# Substitutions in a minibinder against 3-demethylubiquinone-9 3-methyltransferase

The target was 3-demethylubiquinone-9 3-methyltransferase from Rhodobacterales.

Target sequence: MPMSKVATCLWFEKEGLEAARFYCALIPESEIAEPERFDNMLTGEVDAVLVIDFTLGGAPFQILQAGPHQAHTDMVSISVTTEDQAETDRLWAALTADGGQESQCGWLIDRWGIRWQITLRQLTELTARGDKRRTNAMMQAMMGMTRLDMAALEAAYDAG

Starting binder: STPEEQAIQNAKDKRFLFLLIQVFRYLLNSSLNSEEKTVESLKDFYTIFIANLRKLIKRTKDPETKAAAQEVLAEAKAEKAAL

Co-folded model of the target and the binder:
């Protein structure tokens, strides 16, 4: 896997390889490189720090597994544009499983604390039509959701 | 390995050296500002950093990384000795 000029680095306390494998299995057009390791300079534990290069949907990422860190926040999130409701539901179920949490308006926090936005291509397409009244009605319906329901969003748009 | 594979690994080794230095400097700076710092704990940071550098020097086939890592190793030893 060639080095990219820019990559998003995610700090993990532990389970960085498990997370990278999980993400790469979940998102199409994703691949993972062999991890590199060095000794933890705080603890002396041999080969305990991992550097994992991977891609999600062709975008370059890196996990640095280097022990405790400050909590992740909503200031940074991974935004995924899905093709349909089935893909949306699949990603939502997988990412919120096993200690993940639903949030508002298509946002979630996965079991490692990473923030995601799971939105549908249709939402972007409707917004791009330029009908501000109908877009606003759709956005109001979205404010009442966690996982996005495109049929309900379309209904709100059409009724706006 | 192929020349293309070796070029990729050389680039990874350069990034790896940079990351080692960045993490070391971050941790050292945090320790210097800590009320819990001791000369002994600072020497421990250097000892492990030096060990990581030696492992990289031993495994890398990239002459530029090897030379840079050897310079950093010499500097780290001198800084440790000055504690």
């Amino acid at each position: 896997m060639p080095m990219s000029k820019v990559a998003t680095c995610l700090w993990f306390e532990k389970e960085g390889l498990e997370a990278a494998r999980f993400y790469c299995a979940l998102i199409p057009e994703s691949e993972i490189a062999e991890p590199e390791r060095f000794d933890n300079m705080l603890t002396g534990e041999v080969d305990a720090v991992l550097v994992i290069d991977f891609t999600l949907g062709g975008a370059p990422f890196q996990i640095l597994q280097a022990g405790p860190h400050q909590a992740h926040t909503d200031m940074v999130s991974i935004s995924v544009t899905t093709e349909d409701q089935a893909e949306t539901d699949r990603l939502w179920a997988a990412l919120t499983a096993d200690g993940g949490q639903e949030s508002q308006c298509g946002w979630l926090i996965d079991r490692w604390g990473i923030r995601w936005q799971i939105t549908l291509r249709q939402l972007t397409e409707l917004t791009a039509r330029g009908d501000k009244r109908r877009t606003n009605a759709m956005m109001q319906a979205m404010m009442g959701m966690t996982r996005l329901d495109m049929a309900a969003l379309e209904a709100a748009y059409d009724a706006g | 390995s192929t020349p293309e594979e070796q070029a990729i690994q050389n680039a990874k080794d350069k990034r790896f050296l940079f990351l080692l230095i960045q993490v070391f400097r971050y941790l050292l700076n945090s320790s210097l500002n800590s009320e819990e710092k001791t000369v002994e704990s600072l020497k421990d940071f250097y000892t492990i950093f030096i060990a990581n550098l030696r492992k990289l020097i031993k495994r890398t086939k990239d002459p530029e990384t090897k030379a840079a890592a050897q310079e950093v190793l010499a500097e780290a030893k001198a800084e440790k000795a000055a504690l």

All structures were predicted, and all changes in binding were computed from them rather than measured.

## 1. A51->R

The substitution A51->R, in binder helix 2, was computed to be favorable. Alanine had made no steady contact, whereas arginine reached a target loop, packing against D39, forming a salt bridge with it and hydrogen-bonding to the G44 backbone. Its length and positive charge probably suited this acidic site. This design became the running best.

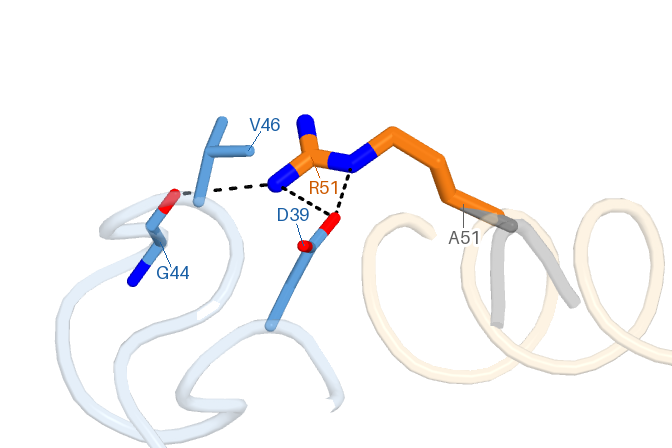
A51->R, with the old side chain in gray, the new one in orange, and target D39, G44 and V46 in blue. Dashes in these pictures mark polar contacts in a single prediction; only those that persist from model to model count as bonds in the text.

## 2. L20->I/K55->A

Together, L20->I/K55->A were computed to be neutral and were not kept. In helix 1, isoleucine lay against target F38 as leucine had. In helix 2, alanine gave up lysine's salt bridge to target D39, perhaps tolerated because binder R51 could pair with the same carboxylate.

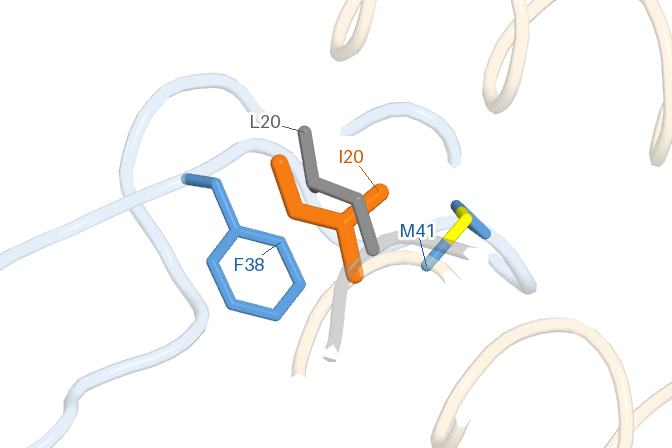
L20->I beside target F38 and M41.

## 3. N52->I

N52->I was computed to be unfavorable relative to the running best. This helix 2 asparagine had packed against target F38 and D39 and hydrogen-bonded to the D39 backbone. Isoleucine's branched, nonpolar side chain cannot make that bond, although its actual contacts could not be reliably modelled.

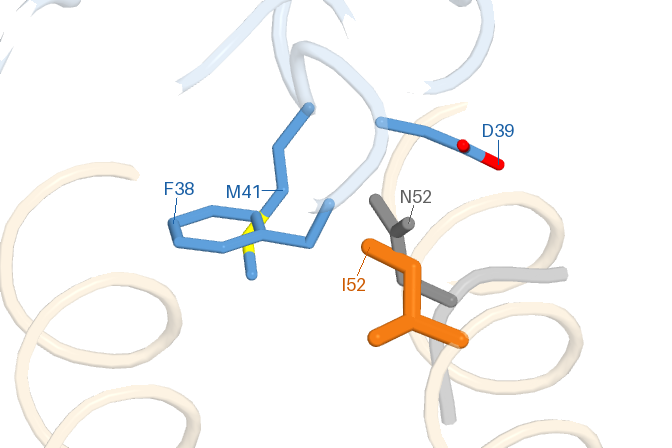
N52->I near target F38, D39 and M41.

## 4. A11->S/F24->Y

The computed effect of A11->S/F24->Y, both in helix 1, was unfavorable. Alanine had only grazed target M3, while phenylalanine had rested on target M41. Each substitution added a hydroxyl near a methionine, but the binder's placement was uncertain, and this design alone could not assign the cost to either.

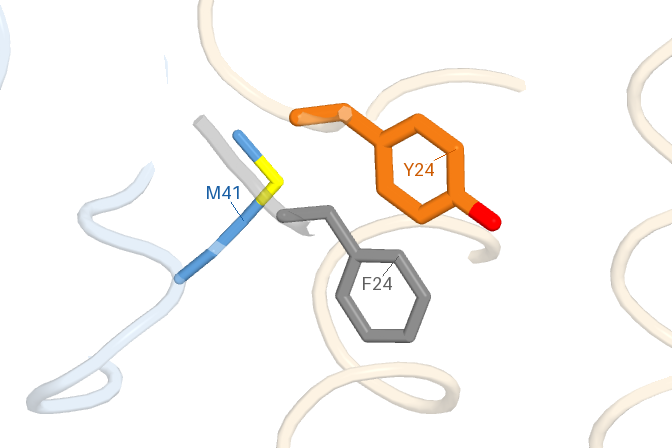
F24->Y beside target M41.

## 5. F16->K

F16->K made little computed difference and was set aside. The helix 1 ring had covered target strand residues E36, R37 and F38; lysine instead hydrogen-bonded to the R37 backbone. Target E36 lost its packing with binder K12 and its salt bridge with binder R15, but also its closeness to the like-charged binder D13. Gains and losses may have cancelled.

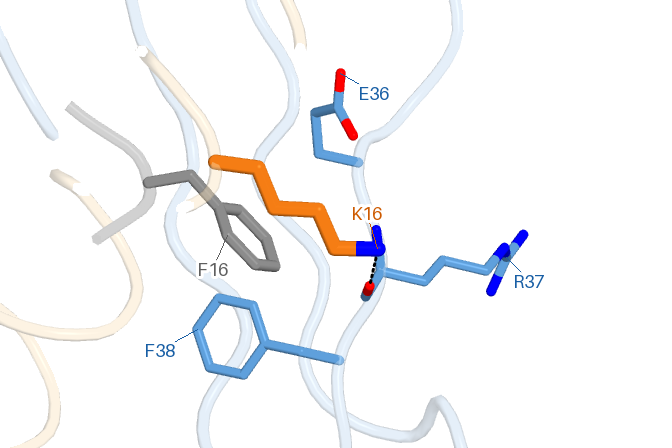
F16->K alongside target E36, R37 and F38.

## 6. Q9->I/R15->L

The helix 1 pair Q9->I/R15->L was computed to be unfavorable. Glutamine had hydrogen-bonded to target E36, and arginine had touched target M3 and formed salt bridges with E36 and D53. No dependable arrangement emerged for the variant. Depriving these acidic residues of polar partners was a plausible cause, though neither substitution was tested alone.

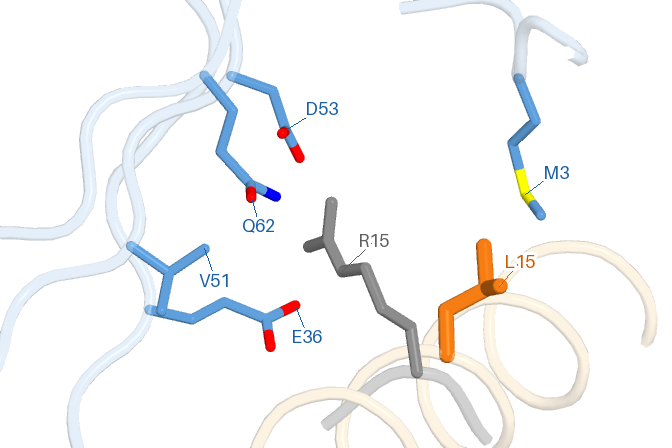
R15->L among target M3, E36, V51, D53 and Q62.

## 7. F16->L/L19->H

With F16->L/L19->H, computed binding was essentially unchanged, and the running best stood. Of the former ring's contacts, L16 retained only target F38. A turn along the helix, H19 preserved leucine's packing on target V51 and added a hydrogen bond to Q62. Target E36 switched its salt bridge from binder R15 to R59. These exchanges may have offset each other.

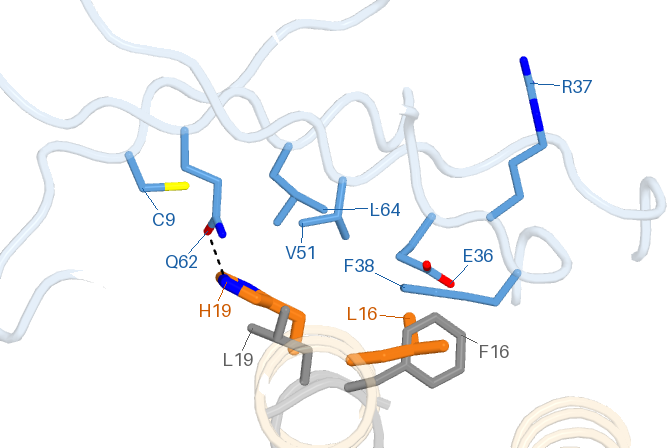
F16->L/L19->H with target residues including E36, F38, V51 and Q62.

## 8. N52->S

N52->S was computed to be strongly unfavorable. Serine is polar but shorter than asparagine, so it may have been unable to reach the target's D39 backbone while packing against F38. The modelled complex was too uncertain to confirm this.

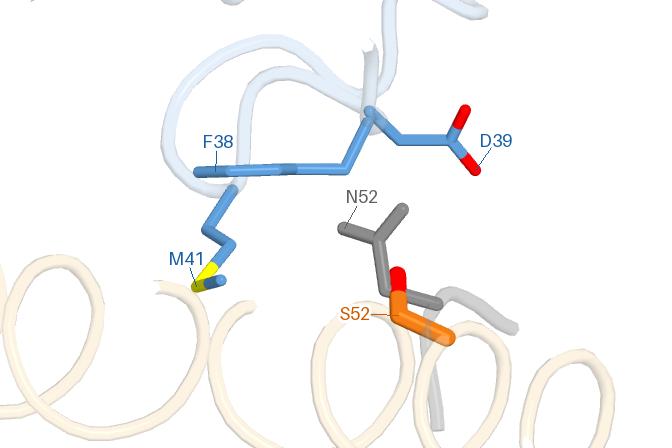
N52->S near target F38, D39 and M41.

## 9. I8->W/N52->S

A strongly unfavorable change was computed for I8->W/N52->S. In helix 1, isoleucine had touched target P2, but neither new side chain could be placed with confidence. Since serine at 52 had been very costly alone, the result showed only that tryptophan did not rescue it.

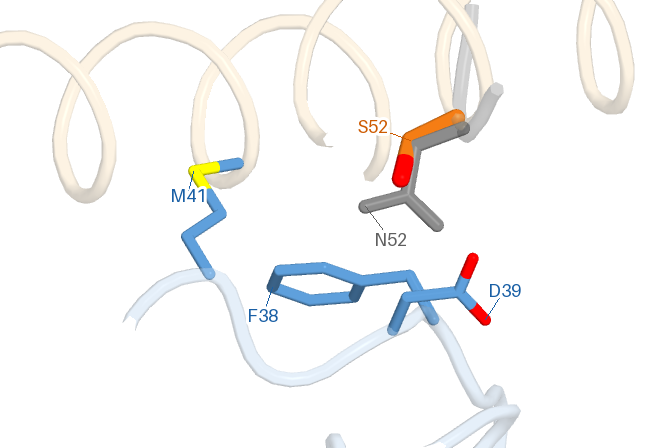
N52->S in the paired design, with target F38, D39 and M41.

## 10. N52->M

For N52->M, the computed outcome was highly unfavorable. Methionine offers flexible hydrophobic packing but has no amide to bond with the target's D39 backbone. Without a trustworthy structure, the tentative reading was that nonpolar bulk could not replace asparagine's compact polar fit.

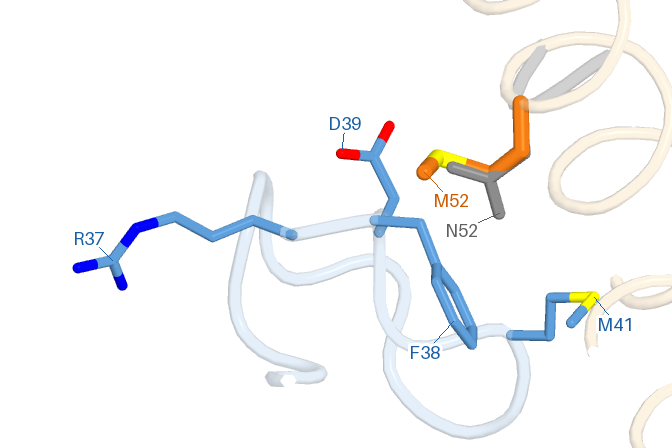
N52->M laid onto the earlier design's pose, with target R37, F38, D39 and M41.

## 11. F16->E

F16->E was computed to be very unfavorable. It removed the ring from target E36, R37 and F38, and the new contacts were unresolved. Lysine had been tolerated here, so losing the ring seemed an insufficient explanation. Repulsion between the added carboxylate and target E36, already near binder D13, was more likely.

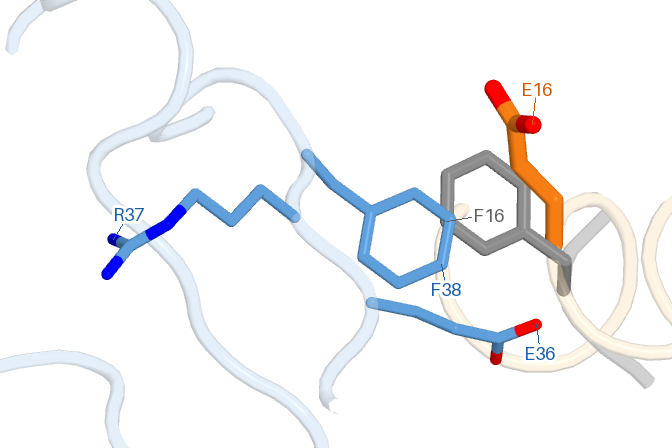
F16->E alongside target E36, R37 and F38.

## 12. I48->V

The helix 2 substitution I48->V was computed to be neutral and was not carried forward. Valine, one carbon smaller, kept the packing against target D39 and M41 but no longer reached G44, suggesting that this last contact contributed little.

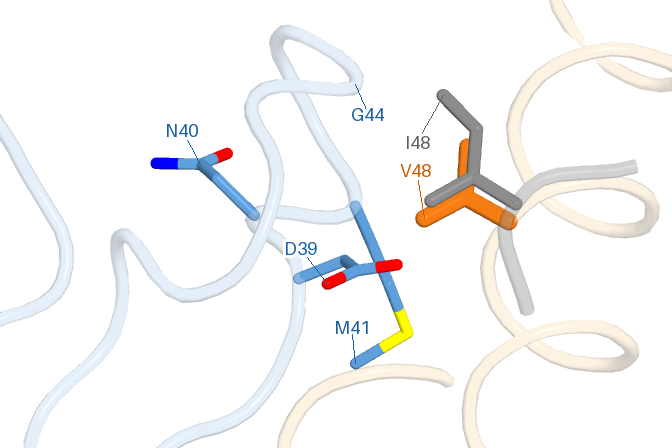
I48->V beside target D39, N40, M41 and G44.

## 13. F16->H/Y26->T

F16->H/Y26->T, both in helix 1, was computed to be favorable and joined R51 in the running best. Histidine packed against target F38 but gave up phenylalanine's packing on E36 and R37. Neither residue at 26 made steady contact in this comparison. Elsewhere, binder I8 met target M1, and binder N52 lost touch with target F38. A smaller, polar ring may have suited the charged strand, but the contacts did not clearly explain the gain, and neither substitution could be credited alone.

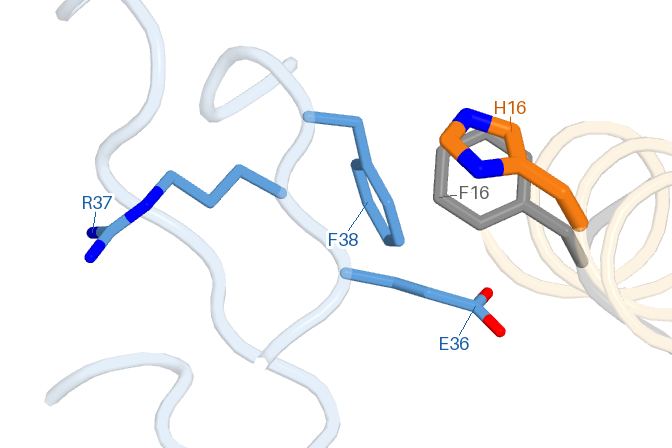
F16->H alongside target E36, R37 and F38.

## 14. F18->R

The computed effect of F18->R was strongly favorable, making this design the running best. Phenylalanine in helix 1 had lacked a steady partner, whereas arginine packed against target M3. Binder R15 gained a hydrogen bond to the target's E34 backbone, and binder L19 gained packing on target E36 and F38. Meanwhile, binder I8 left target M1 and P2, and binder K12 left M3. The benefit may have come from helix 1 settling against the strands, helped by extra positive charge near an acidic surface.

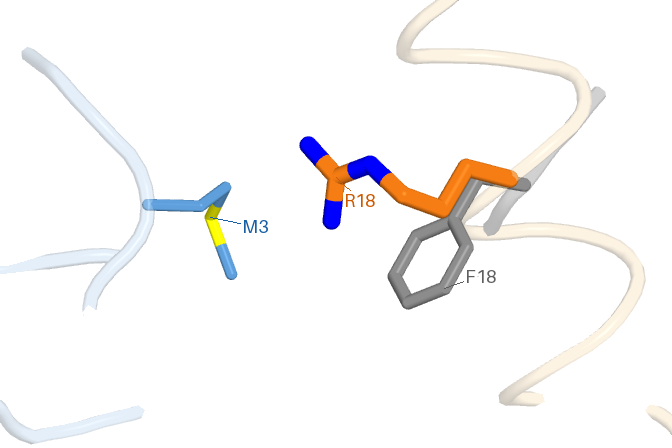
F18->R beside target M3, with the old binder laid onto the new pose.

## 15. N52->H

Against the running best, N52->H was computed to be strongly unfavorable. Yet histidine kept the packing and backbone hydrogen bond at target D39, bonded to its side chain too, and touched F38. Binder R15 also gained packing on target E36, and binder R18 a salt bridge to target D53. However, binder V23, I48 and R51 lost their packing on target M41, G44 and D39, respectively. The larger ring probably disturbed the fit around this loop, so preserving the hydrogen bond was not enough.

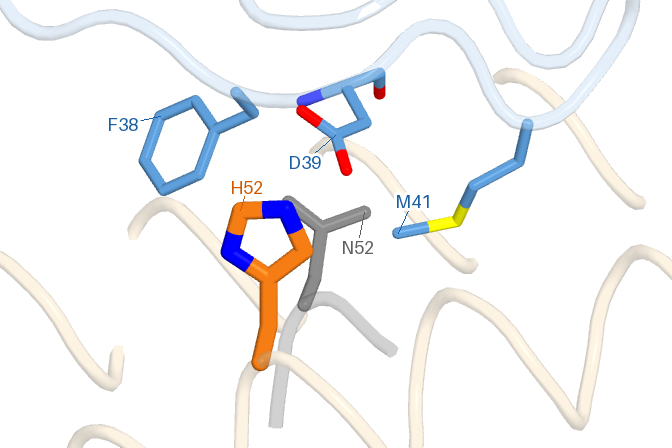
N52->H near target F38, D39 and M41.

## 16. F24->Y

On its own, F24->Y was computed to be neutral and was not adopted. Tyrosine rested on target M41 as phenylalanine had, and binder S30 gained contact with target W11. This cast suspicion on A11->S, or on the combination, in design 4, although the surrounding binder had since changed.

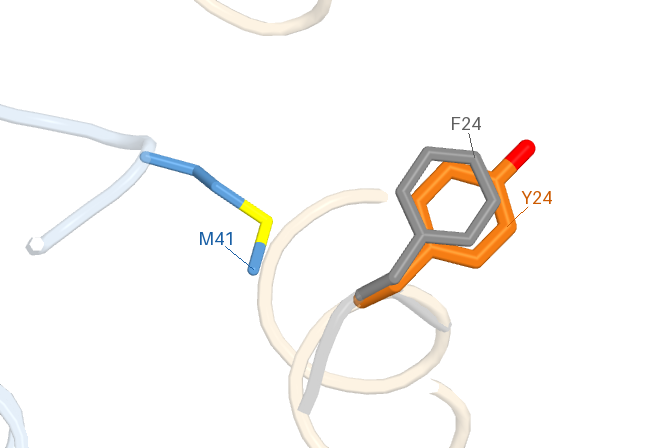
F24->Y next to target M41.

## 17. L19->W/F49->V

L19->W/F49->V produced a large, unfavorable change in computed binding. Tryptophan kept leucine's contacts with target F38 and V51, left E36, and reached Q62 and D53, hydrogen-bonding to the latter. In helix 2, valine still touched target M41. Binder R18, L27 and N52 gained interactions with target D53, M41 and D39, respectively.

However, binder R15 lost its hydrogen bond to the target's E34 backbone and its salt bridge to E36, and binder H16 lost a hydrogen bond it had made to E36 in the running best. Tryptophan may have displaced this polar network, or valine may have supported M41 less well; the pair did not separate these possibilities.

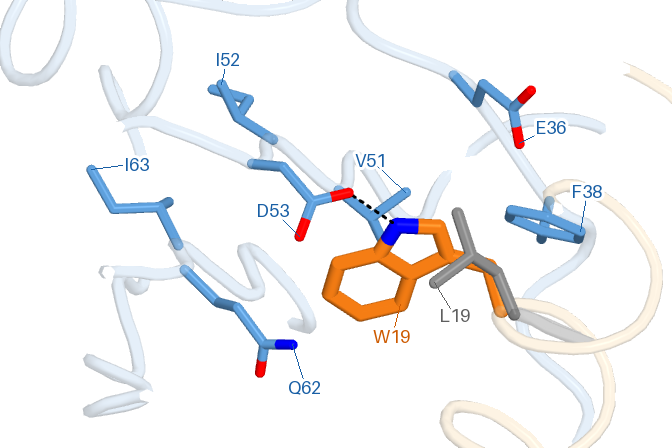
L19->W among target residues including E36, F38, V51, D53 and Q62.

## The overall best and what the target favored

Design 14 was the overall best, carrying F16->H/F18->R/Y26->T/A51->R. Its binding was computed to be far more favorable than that of the start, and its interface was confidently predicted.

Final binder: STPEEQAIQNAKDKRHLRLLIQVFRTLLNSSLNSEEKTVESLKDFYTIFIRNLRKLIKRTKDPETKAAAQEVLAEAKAEKAAL

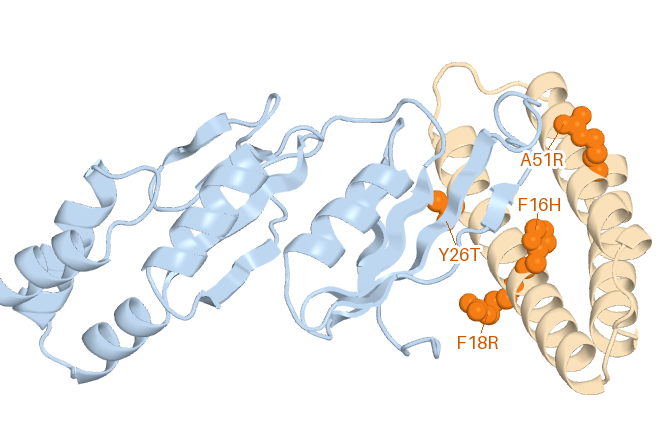
The final complex, with the target in pale blue, the binder in pale orange, and side chains differing from the start as orange spheres.

The predictions favored a hydrophobic center. Binder L19, L20 and V23 covered target F38, while binder V23, F24, F45, I48 and F49 surrounded target M41. Binder T26 and L27 reached target W11 in the final model. Conservative substitutions at 20, 24 and 48 were tolerated without predicted gain.

Around that center, they favored positive or hydrogen-bonding side chains: binder R15 against target E36 and D53, binder H16 by target E36 and F38, binder R18 on target M3, and binder R51 at target D39 and G44. At binder position 52, asparagine's compact amide, bonded to the target's D39 backbone, outperformed every replacement tried.

The predictions argued against replacing binder N52 or placing a negative charge at 16. Less directly, because the evidence came from pairs, they also argued against making 9 and 15 hydrophobic, or enlarging 19 while shrinking 49.